# Mutating a minibinder against a bacterial lectin

Our target was a lectin from Pseudomonadota, or possibly one domain of it: MTNTLTPGQSLSKTQSIRSNNNGYELVLQEDGNLVLYRTIDMKALWASGTNGKAASRVIMQGDGNLVLYGYENHCSNPLWSSNTADHPSSYLILQDDGNLVIYYPKDPTWSSNTAS

Our starting minibinder was: NLLREIERRFNEIERAAAAVKAEIFRTQDFEDERLARSVDRLIRATERLMRVAKKVDSPEAAEYLEDLEGELTILKNAQANFEEAAREAAQ

In silico complex, binder last:
């Protein structure tokens, strides 16, 4: 169990990520809702509002968009998104303070300087 | 093999725990004895699988064990809420 979704990683139904202190959990539920829980009292802090939809998985895409897809008529279709495309290599983190955040890395910290 | 058995049982626990958590969220009913029993059964299943995972000397089993320890913490939090509600109902 991890506290992040890095580019290309996803959650299928019933899968989750947890904050490192286990105080918070983000779950893609069987009912199709993506819900952020505080674990001490099982209170929902945020939800995608997609309960009752034919959700399949939520994906942290390489373009920086977090997208919850449904699967219907042999096609994937978006049910919800963070609307954060055009931010390549962003990652999702569930922090120990309970905040669910997508961070965009934009400054290189080191390079081999080997580009052609 | 034993690692695939751990994986199968872990996935079963994960699915059952997600269902119970969703129902607790929906109802907020800590006097629901059926939910309390479901939490208790999941705690027992989690503890049993943790004992199995501790016997396997591999990085994969260690990762499952960490995940199970976290799940157990969450399930015990839920159990404590059911126990508190039961004590209050008895007053």
């Amino acid at each position: 169990m991890t506290n992040t979704l890095t580019p290309g990683q996803s959650l299928s139904k019933t899968q989750s990520i947890r904050s490192n202190n286990n105080g918070y959990e983000l779950v893609l539920q069987e009912d199709g809702n993506l819900v952020l829980y505080r674990t001490i009292d099982m209170k929902a802090l945020w939800a995608s509002g997609t309960n009752g939809k034919a959700a399949s998985r939520v994906i942290m895409q390489g373009d920086g968009n977090l997208v919850l897809y449904g699967y219907e008529n042999h096609c994937s279709n978006p049910l919800w998104s963070s609307n954060t495309a055009d931010h390549p290599s962003s990652y999702l983190i569930l922090q120990d303070d309970g905040n669910l955040v997508i961070y965009y890395p934009k400054d290189p910290t080191w390079s081999s300087n080997t580009a052609s | 093999n034993l690692l695939r058995e751990i994986e199968r049982r872990f996935n079963e626990i994960e699915r059952a725990a997600a269902a119970v958590k969703a129902e607790i969220f929906r109802t907020q009913d800590f006097e629901d004895e059926r939910l309390a029993r479901s939490v208790d059964r999941l705690i027992r299943a989690t503890e049993r699988l943790m004992r199995v995972a501790k016997k396997v000397d591999s990085p994969e089993a260690a990762e499952y064990l960490e995940d199970l320890e976290g799940e157990l913490t969450i399930l015990k939090n839920a159990q404590a809420n059911f126990e508190e509600a039961a004590r209050e109902a008895a007053q």

Nothing here was measured in an experiment; the structures and binding effects were all computational predictions.

## K21H

With K21H, the binder was predicted to hold the target far less tightly. K21, on binder helix 1, had formed a salt bridge with target E25 and leaned on target M42, despite lying near the positive target R18. The mutant could not be placed reliably. Histidine is shorter and mostly neutral, so it probably could not sustain that bridge.

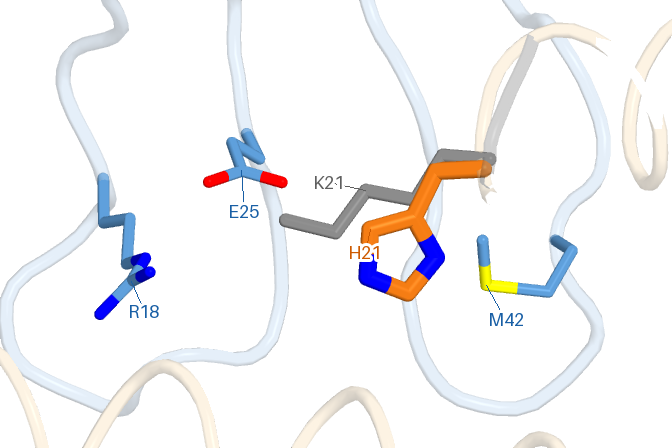
K21H is overlaid on the earlier pose, with the old side chain gray, the new one orange, and target R18, E25 and M42 blue. Dashes in these pictures mark polar contacts in a single prediction; the text goes by what most predictions agree on, which may be fewer bonds.

## G70I

Binding-wise, the G70I mutant was severely impaired in the prediction. G70, on binder helix 3, had only grazed target R18 and N22, and with isoleucine no convincing complex emerged. Glycine has essentially no side chain, so its value may have been the room it left.

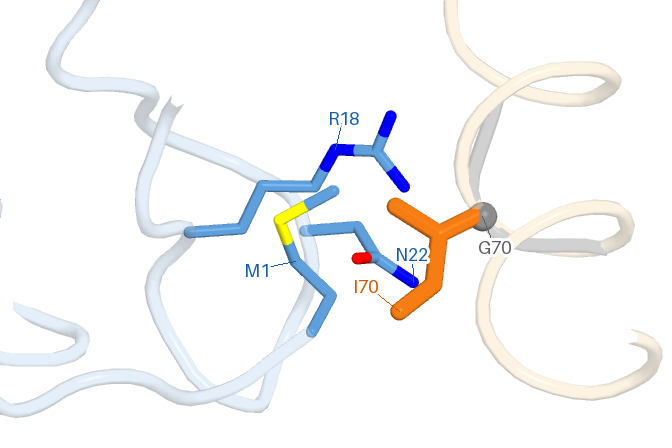
G70I is superimposed on the earlier pose beside target M1, R18 and N22.

## E71V

Given E71V, the binder was expected to bind much less strongly. E71, on helix 3, had made a salt bridge with target R18 while sitting near the negative target E25. Valine offered neither attraction nor repulsion, and the binding mode became uncertain, suggesting that the attraction mattered more.

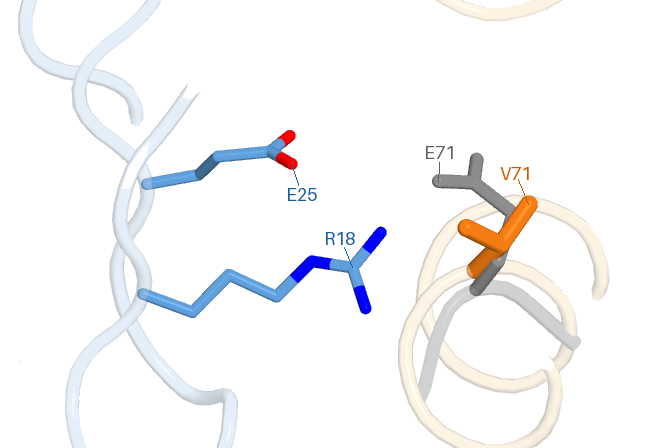
E71V is laid onto the earlier pose with target R18 and E25.

## E14D+K21F

The computed outcome for E14D+K21F, against the starting design, was a large loss. On helix 1, E14 had rested against target T14 and Q15. The mutant had no dependable placement, and we could not separate the mutations. Still, phenylalanine, like histidine, lacked lysine's positive charge for target E25.

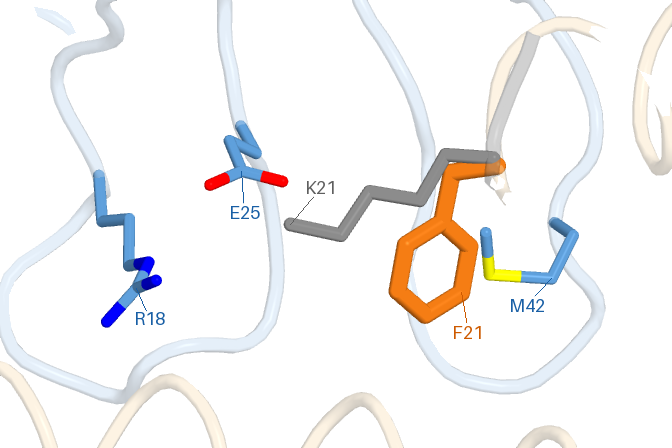
K21F is overlaid on the earlier pose among target R18, E25 and M42.

## R15V+E71I

With R15V+E71I, the modelled binder appeared to bind far less tightly. R15, on helix 1, had touched target T14, and E71 had paired with target R18. The new contacts were unresolved. Losing the glutamate may have been enough, as with E71V, although valine at 15 is also a poor helix former.

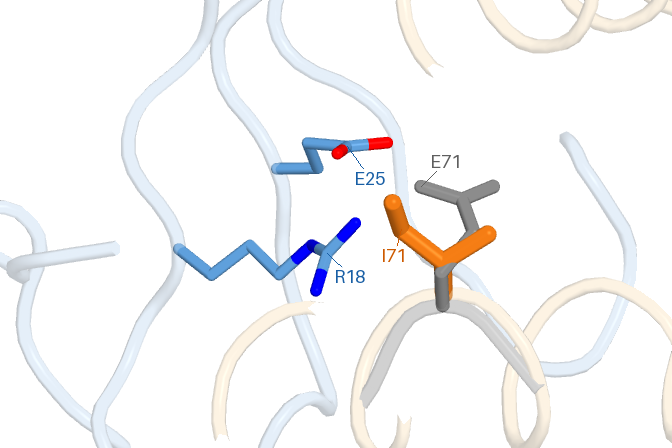
E71I is set onto the earlier pose near target R18 and E25.

## R15M+E71F

In predicted binding, the R15M+E71F mutant was badly impaired. The same contacts with target T14 and R18 were at stake, and again no trustworthy arrangement emerged. Every hydrophobic replacement tried at binder position 71 had accompanied a large loss, hinting that bulk could not substitute for charge.

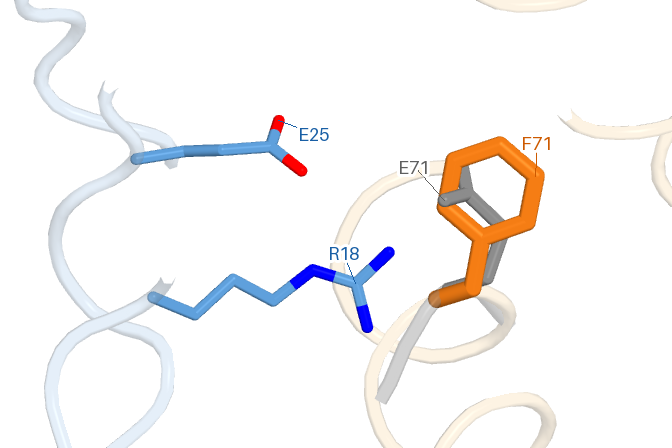
E71F is superimposed on the earlier pose with target R18 and E25.

## I24V+N81L

Once it carried I24V+N81L, the binder was expected to bind more strongly, and this mutant became our working design. On helix 1, V24 kept isoleucine's contact with target M42. On helix 3, position 81 traded a hydrogen bond to the target I40 backbone for packing against target D41 and M42. Elsewhere, binder N77 gained contact with target T39, while binder A22 eased away from target Q29.

Leucine plausibly helped cover the greasy methionine, though neither mutation was tested alone.

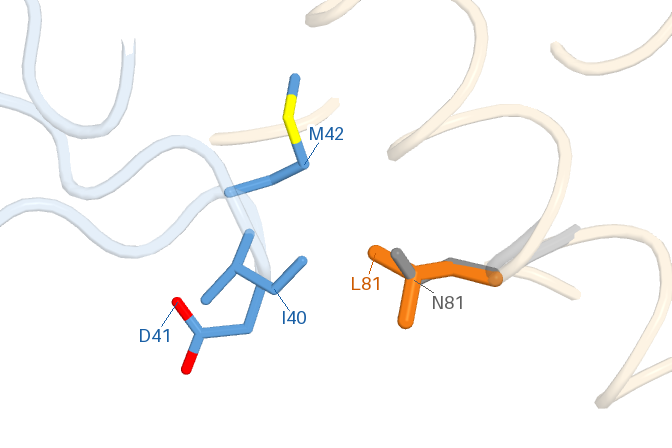
N81L is shown with target I40, D41 and M42.

## A22P

The predicted outcome for A22P, relative to the working design, was a loss. A22, on helix 1, had brushed target Q29 and Y37. Proline brushed target V27 instead, and binder E71 lost its packing against target R18. Proline lacks the backbone hydrogen that a helix uses for bonding, so it may have distorted this stretch.

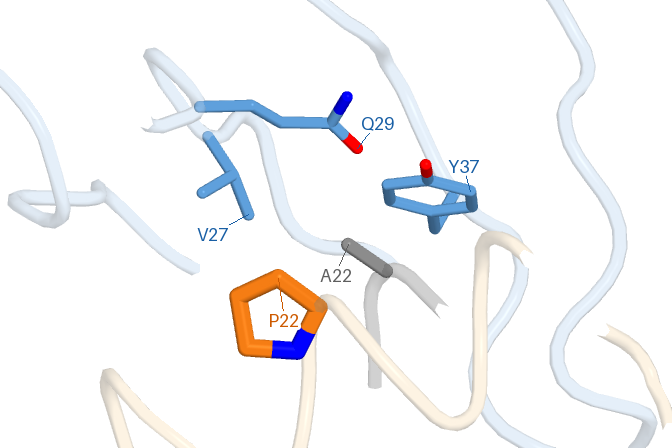
A22P appears beside target V27, Q29 and Y37.

## A17S+F25I

With A17S+F25I, the binder was predicted to bind far more tightly, and both helix 1 mutations entered the working design. Position 17 had no consistent target contact before or after. F25 had lain against target Y37, whereas I25 reached both Y37 and M42. Binder A22 regained target Q29, although binder E71 lost packing against target R18.

Branched isoleucine may have fitted between tyrosine and methionine better than a flat ring did, but we could not exclude a contribution from serine.

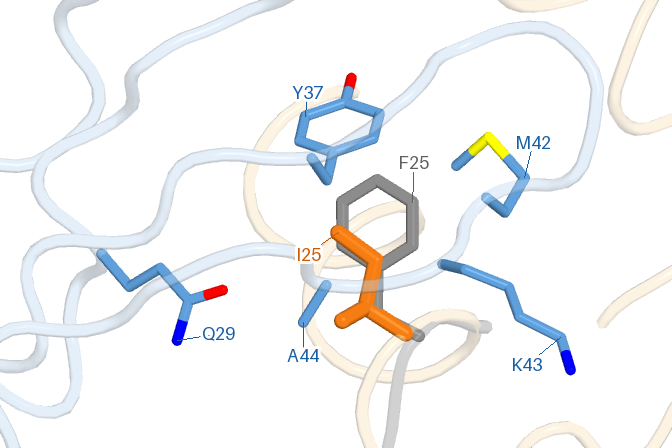
F25I is shown among target Q29, Y37, M42, K43 and A44.

## I74Y

As for binding, the I74Y mutant was computed to be greatly impaired. I74, on helix 3, had nestled against target R18 and T39. Tyrosine kept both, reached target E25 and hydrogen-bonded to R18, as did the backbone of binder G70.

But consider binder N77: it lost its hydrogen bond to the target T39 backbone and its packing against target T39 and I40. The larger ring may have won local contacts by pushing the next helical turn off that loop.

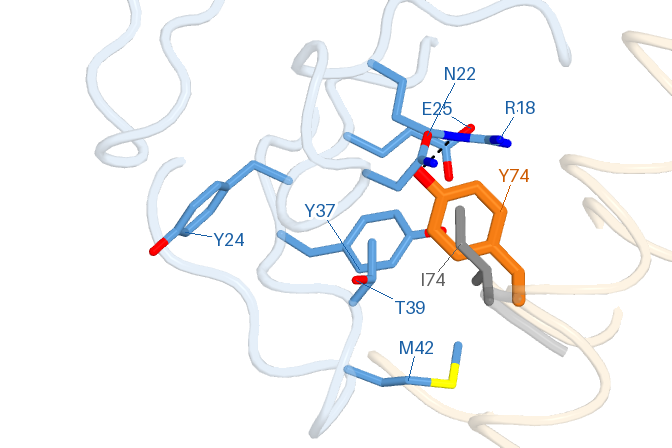
I74Y is shown with target residues including R18, E25 and T39.

## Q28Y

When given Q28Y, the binder was expected to bind much less strongly. Q28, in the loop after helix 1, had hydrogen-bonded to the backbone of target M42. The mutant had no reliable position on the lectin. A rigid tyrosine probably could not put its polar group where glutamine's flexible amide had been.

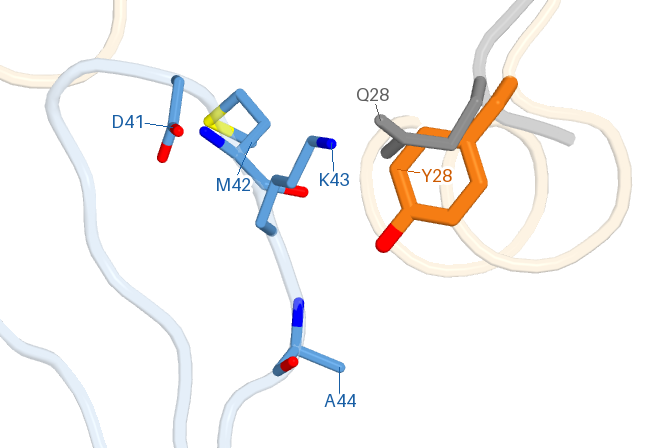
Q28Y is overlaid on the earlier pose beside target D41, M42, K43 and A44.

## V24I+N77M

Against the working design, the computed result of V24I+N77M was a heavy loss. V24 had contacted target M42, while N77, on helix 3, had bonded to the target T39 backbone and touched T39 and I40. The mutant's placement was uncertain. Since the starting design had accommodated I24, losing the asparagine amide was the likelier cause, though it was not isolated.

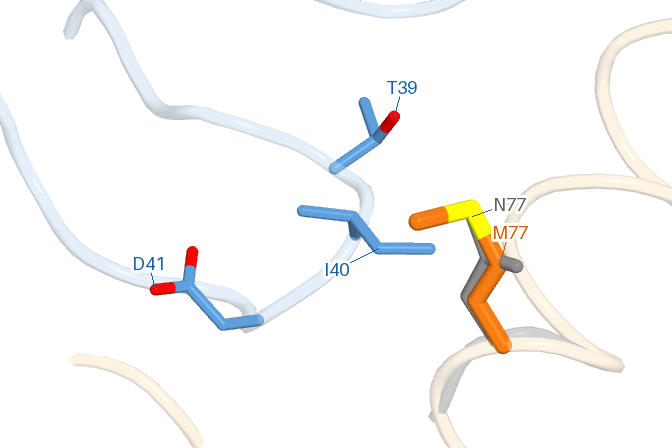
N77M is laid onto the earlier pose with target T39, I40 and D41.

## E14F

With E14F, the modelled binder appeared to bind more tightly, and the mutation joined the working design. At the edge of the interface on helix 1, E14 had by now only skimmed target T14 and Q15, and F14 merely skimmed target M1. Such faint contacts did not explain the gain.

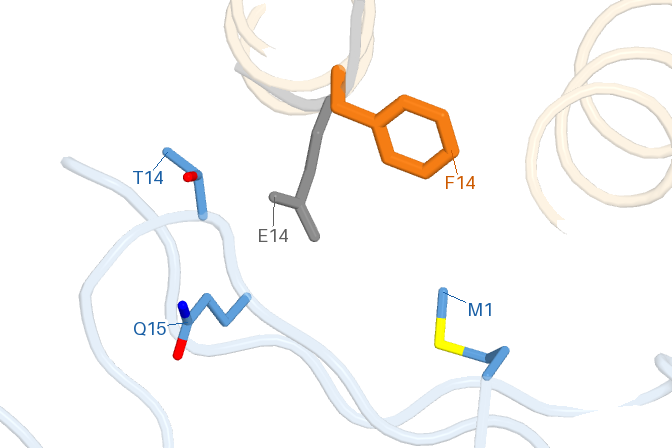
E14F is shown with target M1, T14 and Q15.

## A18P+A78N

Binding-wise, the A18P+A78N mutant was predicted to be severely impaired. A18, on helix 1, had sat against target T14, and A78, on helix 3, against target M42. No credible complex remained to inspect. Proline could have disrupted the helix, and a larger, polar asparagine could have suited the methionine poorly; either might have been responsible.

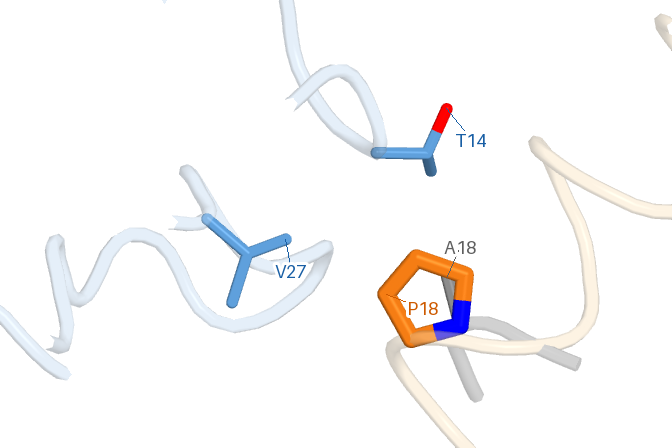
A18P appears with target T14 and V27.

## A78M

Carrying A78M, the binder was expected to bind less strongly. Methionine still touched target M42, as alanine had, but its neighbours on helix 3 paid for it. Binder N77 lost its bond to the target T39 backbone and its contact with target I40, and binder L81 came off M42. We could infer that there was little room for a long side chain.

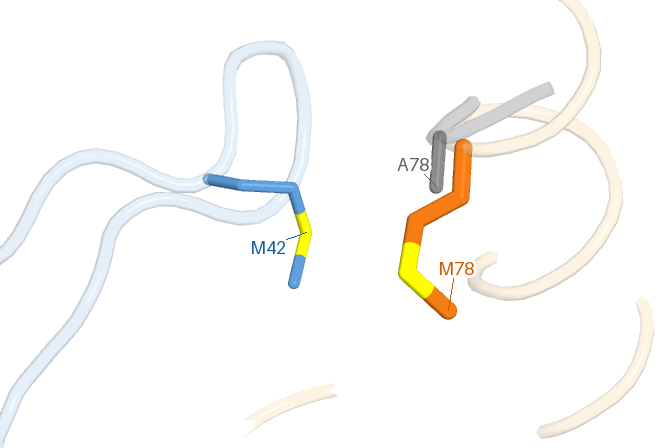
A78M is shown next to target M42.

## I74M+N77Q

The predicted outcome for I74M+N77Q, compared with the working design, was a large loss. Binder I74 had contacted target R18 and T39, while binder N77 had held the target T39 backbone and touched I40. The new contacts could not be established. Both mutations preserved chemical character while adding reach and flexibility, so exact shape probably mattered at one or both positions.

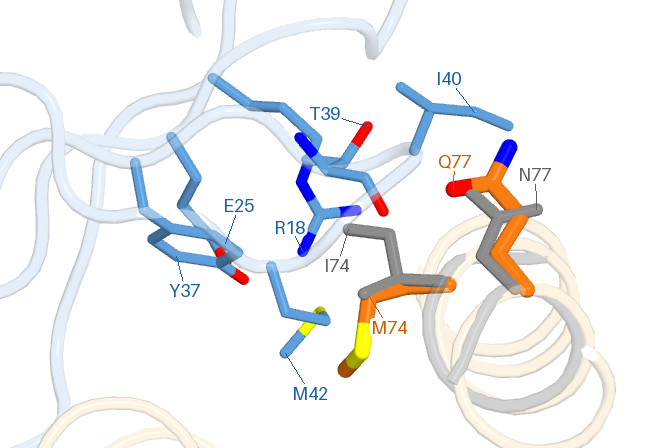
I74M+N77Q is superimposed on the earlier pose with target residues including R18, T39 and I40.

## A78V+L81R

With A78V+L81R, the binder was computed to bind far less tightly. Binder A78 and L81 had both met target M42, and L81 also target D41. Arginine might have seemed a natural partner for that aspartate, yet no well-defined complex emerged. Valine may have crowded position 78, or arginine may have spoiled the hydrophobic cover over M42.

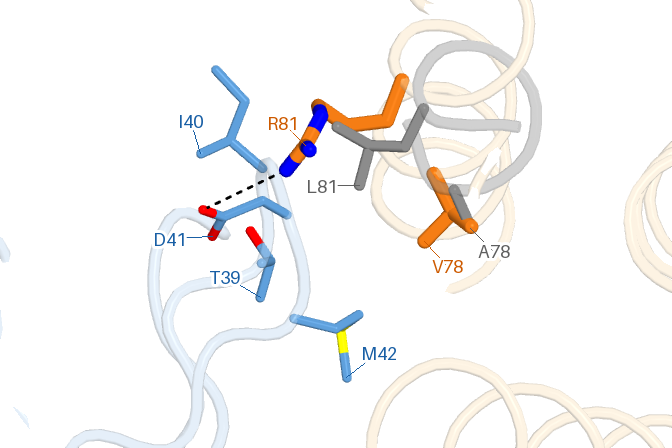
A78V+L81R is shown with target T39, I40, D41 and M42.

## A22T+I74Y

In modelled binding, the A22T+I74Y mutant was greatly impaired. Binder A22 had rested against target Q29, and binder I74 against target R18 and T39; the mutant could not be positioned with confidence. I74Y alone had already brought a large predicted loss, so threonine offered no rescue, and its own effect stayed unknown.

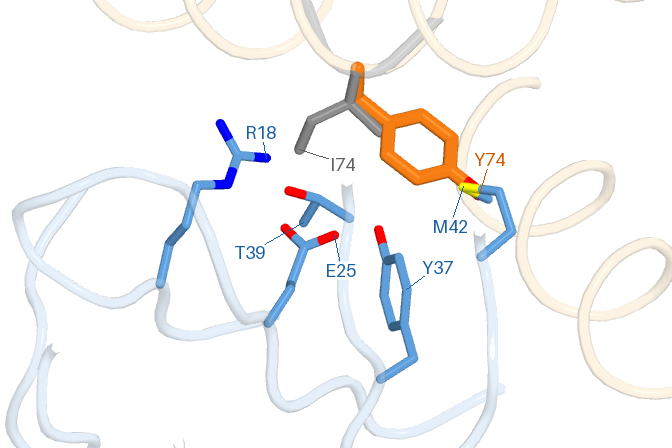
I74Y is overlaid on the earlier pose among target R18, E25, Y37, T39 and M42.

## E14F+A17S+I24V+F25I+N81L

These mutations together gave our best design, predicted to bind far better than the start: NLLREIERRFNEIFRASAAVKAEVIRTQDFEDERLARSVDRLIRATERLMRVAKKVDSPEAAEYLEDLEGELTILKNAQALFEEAAREAAQ

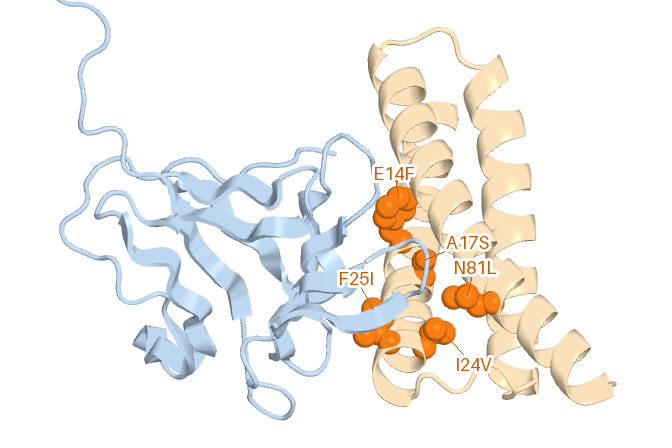
The final complex shows the target in pale blue and the binder in pale orange, with the side chains of E14F+A17S+I24V+F25I+N81L as orange spheres.

So what did this lectin want from a binder? The predictions favored a close, largely aliphatic fit around target M42, supplied by binder V24, I25, A78 and L81, with I25 also meeting target Y37 and A44. Beside that patch they favored complementary charges: binder E71 for target R18, and binder K21 for target E25, with the lysine also hydrogen-bonding to target Y37.

They also favored polar side chains of suitable reach for the target's backbone: binder Q28 for M42 and binder N77 for T39. Binder D67 bonded likewise to target M1, but was never varied. Small residues seemed to suit binder positions 18, 22, 70 and 78, isoleucine suited 74, and phenylalanine was preferred to glutamate at 14 for unclear reasons.

The predictions argued against removing either salt bridge, putting proline in helix 1, replacing the amides at 28 and 77, or adding bulk at 70, 74 and 78, where a larger side chain could cost the contacts of its neighbours.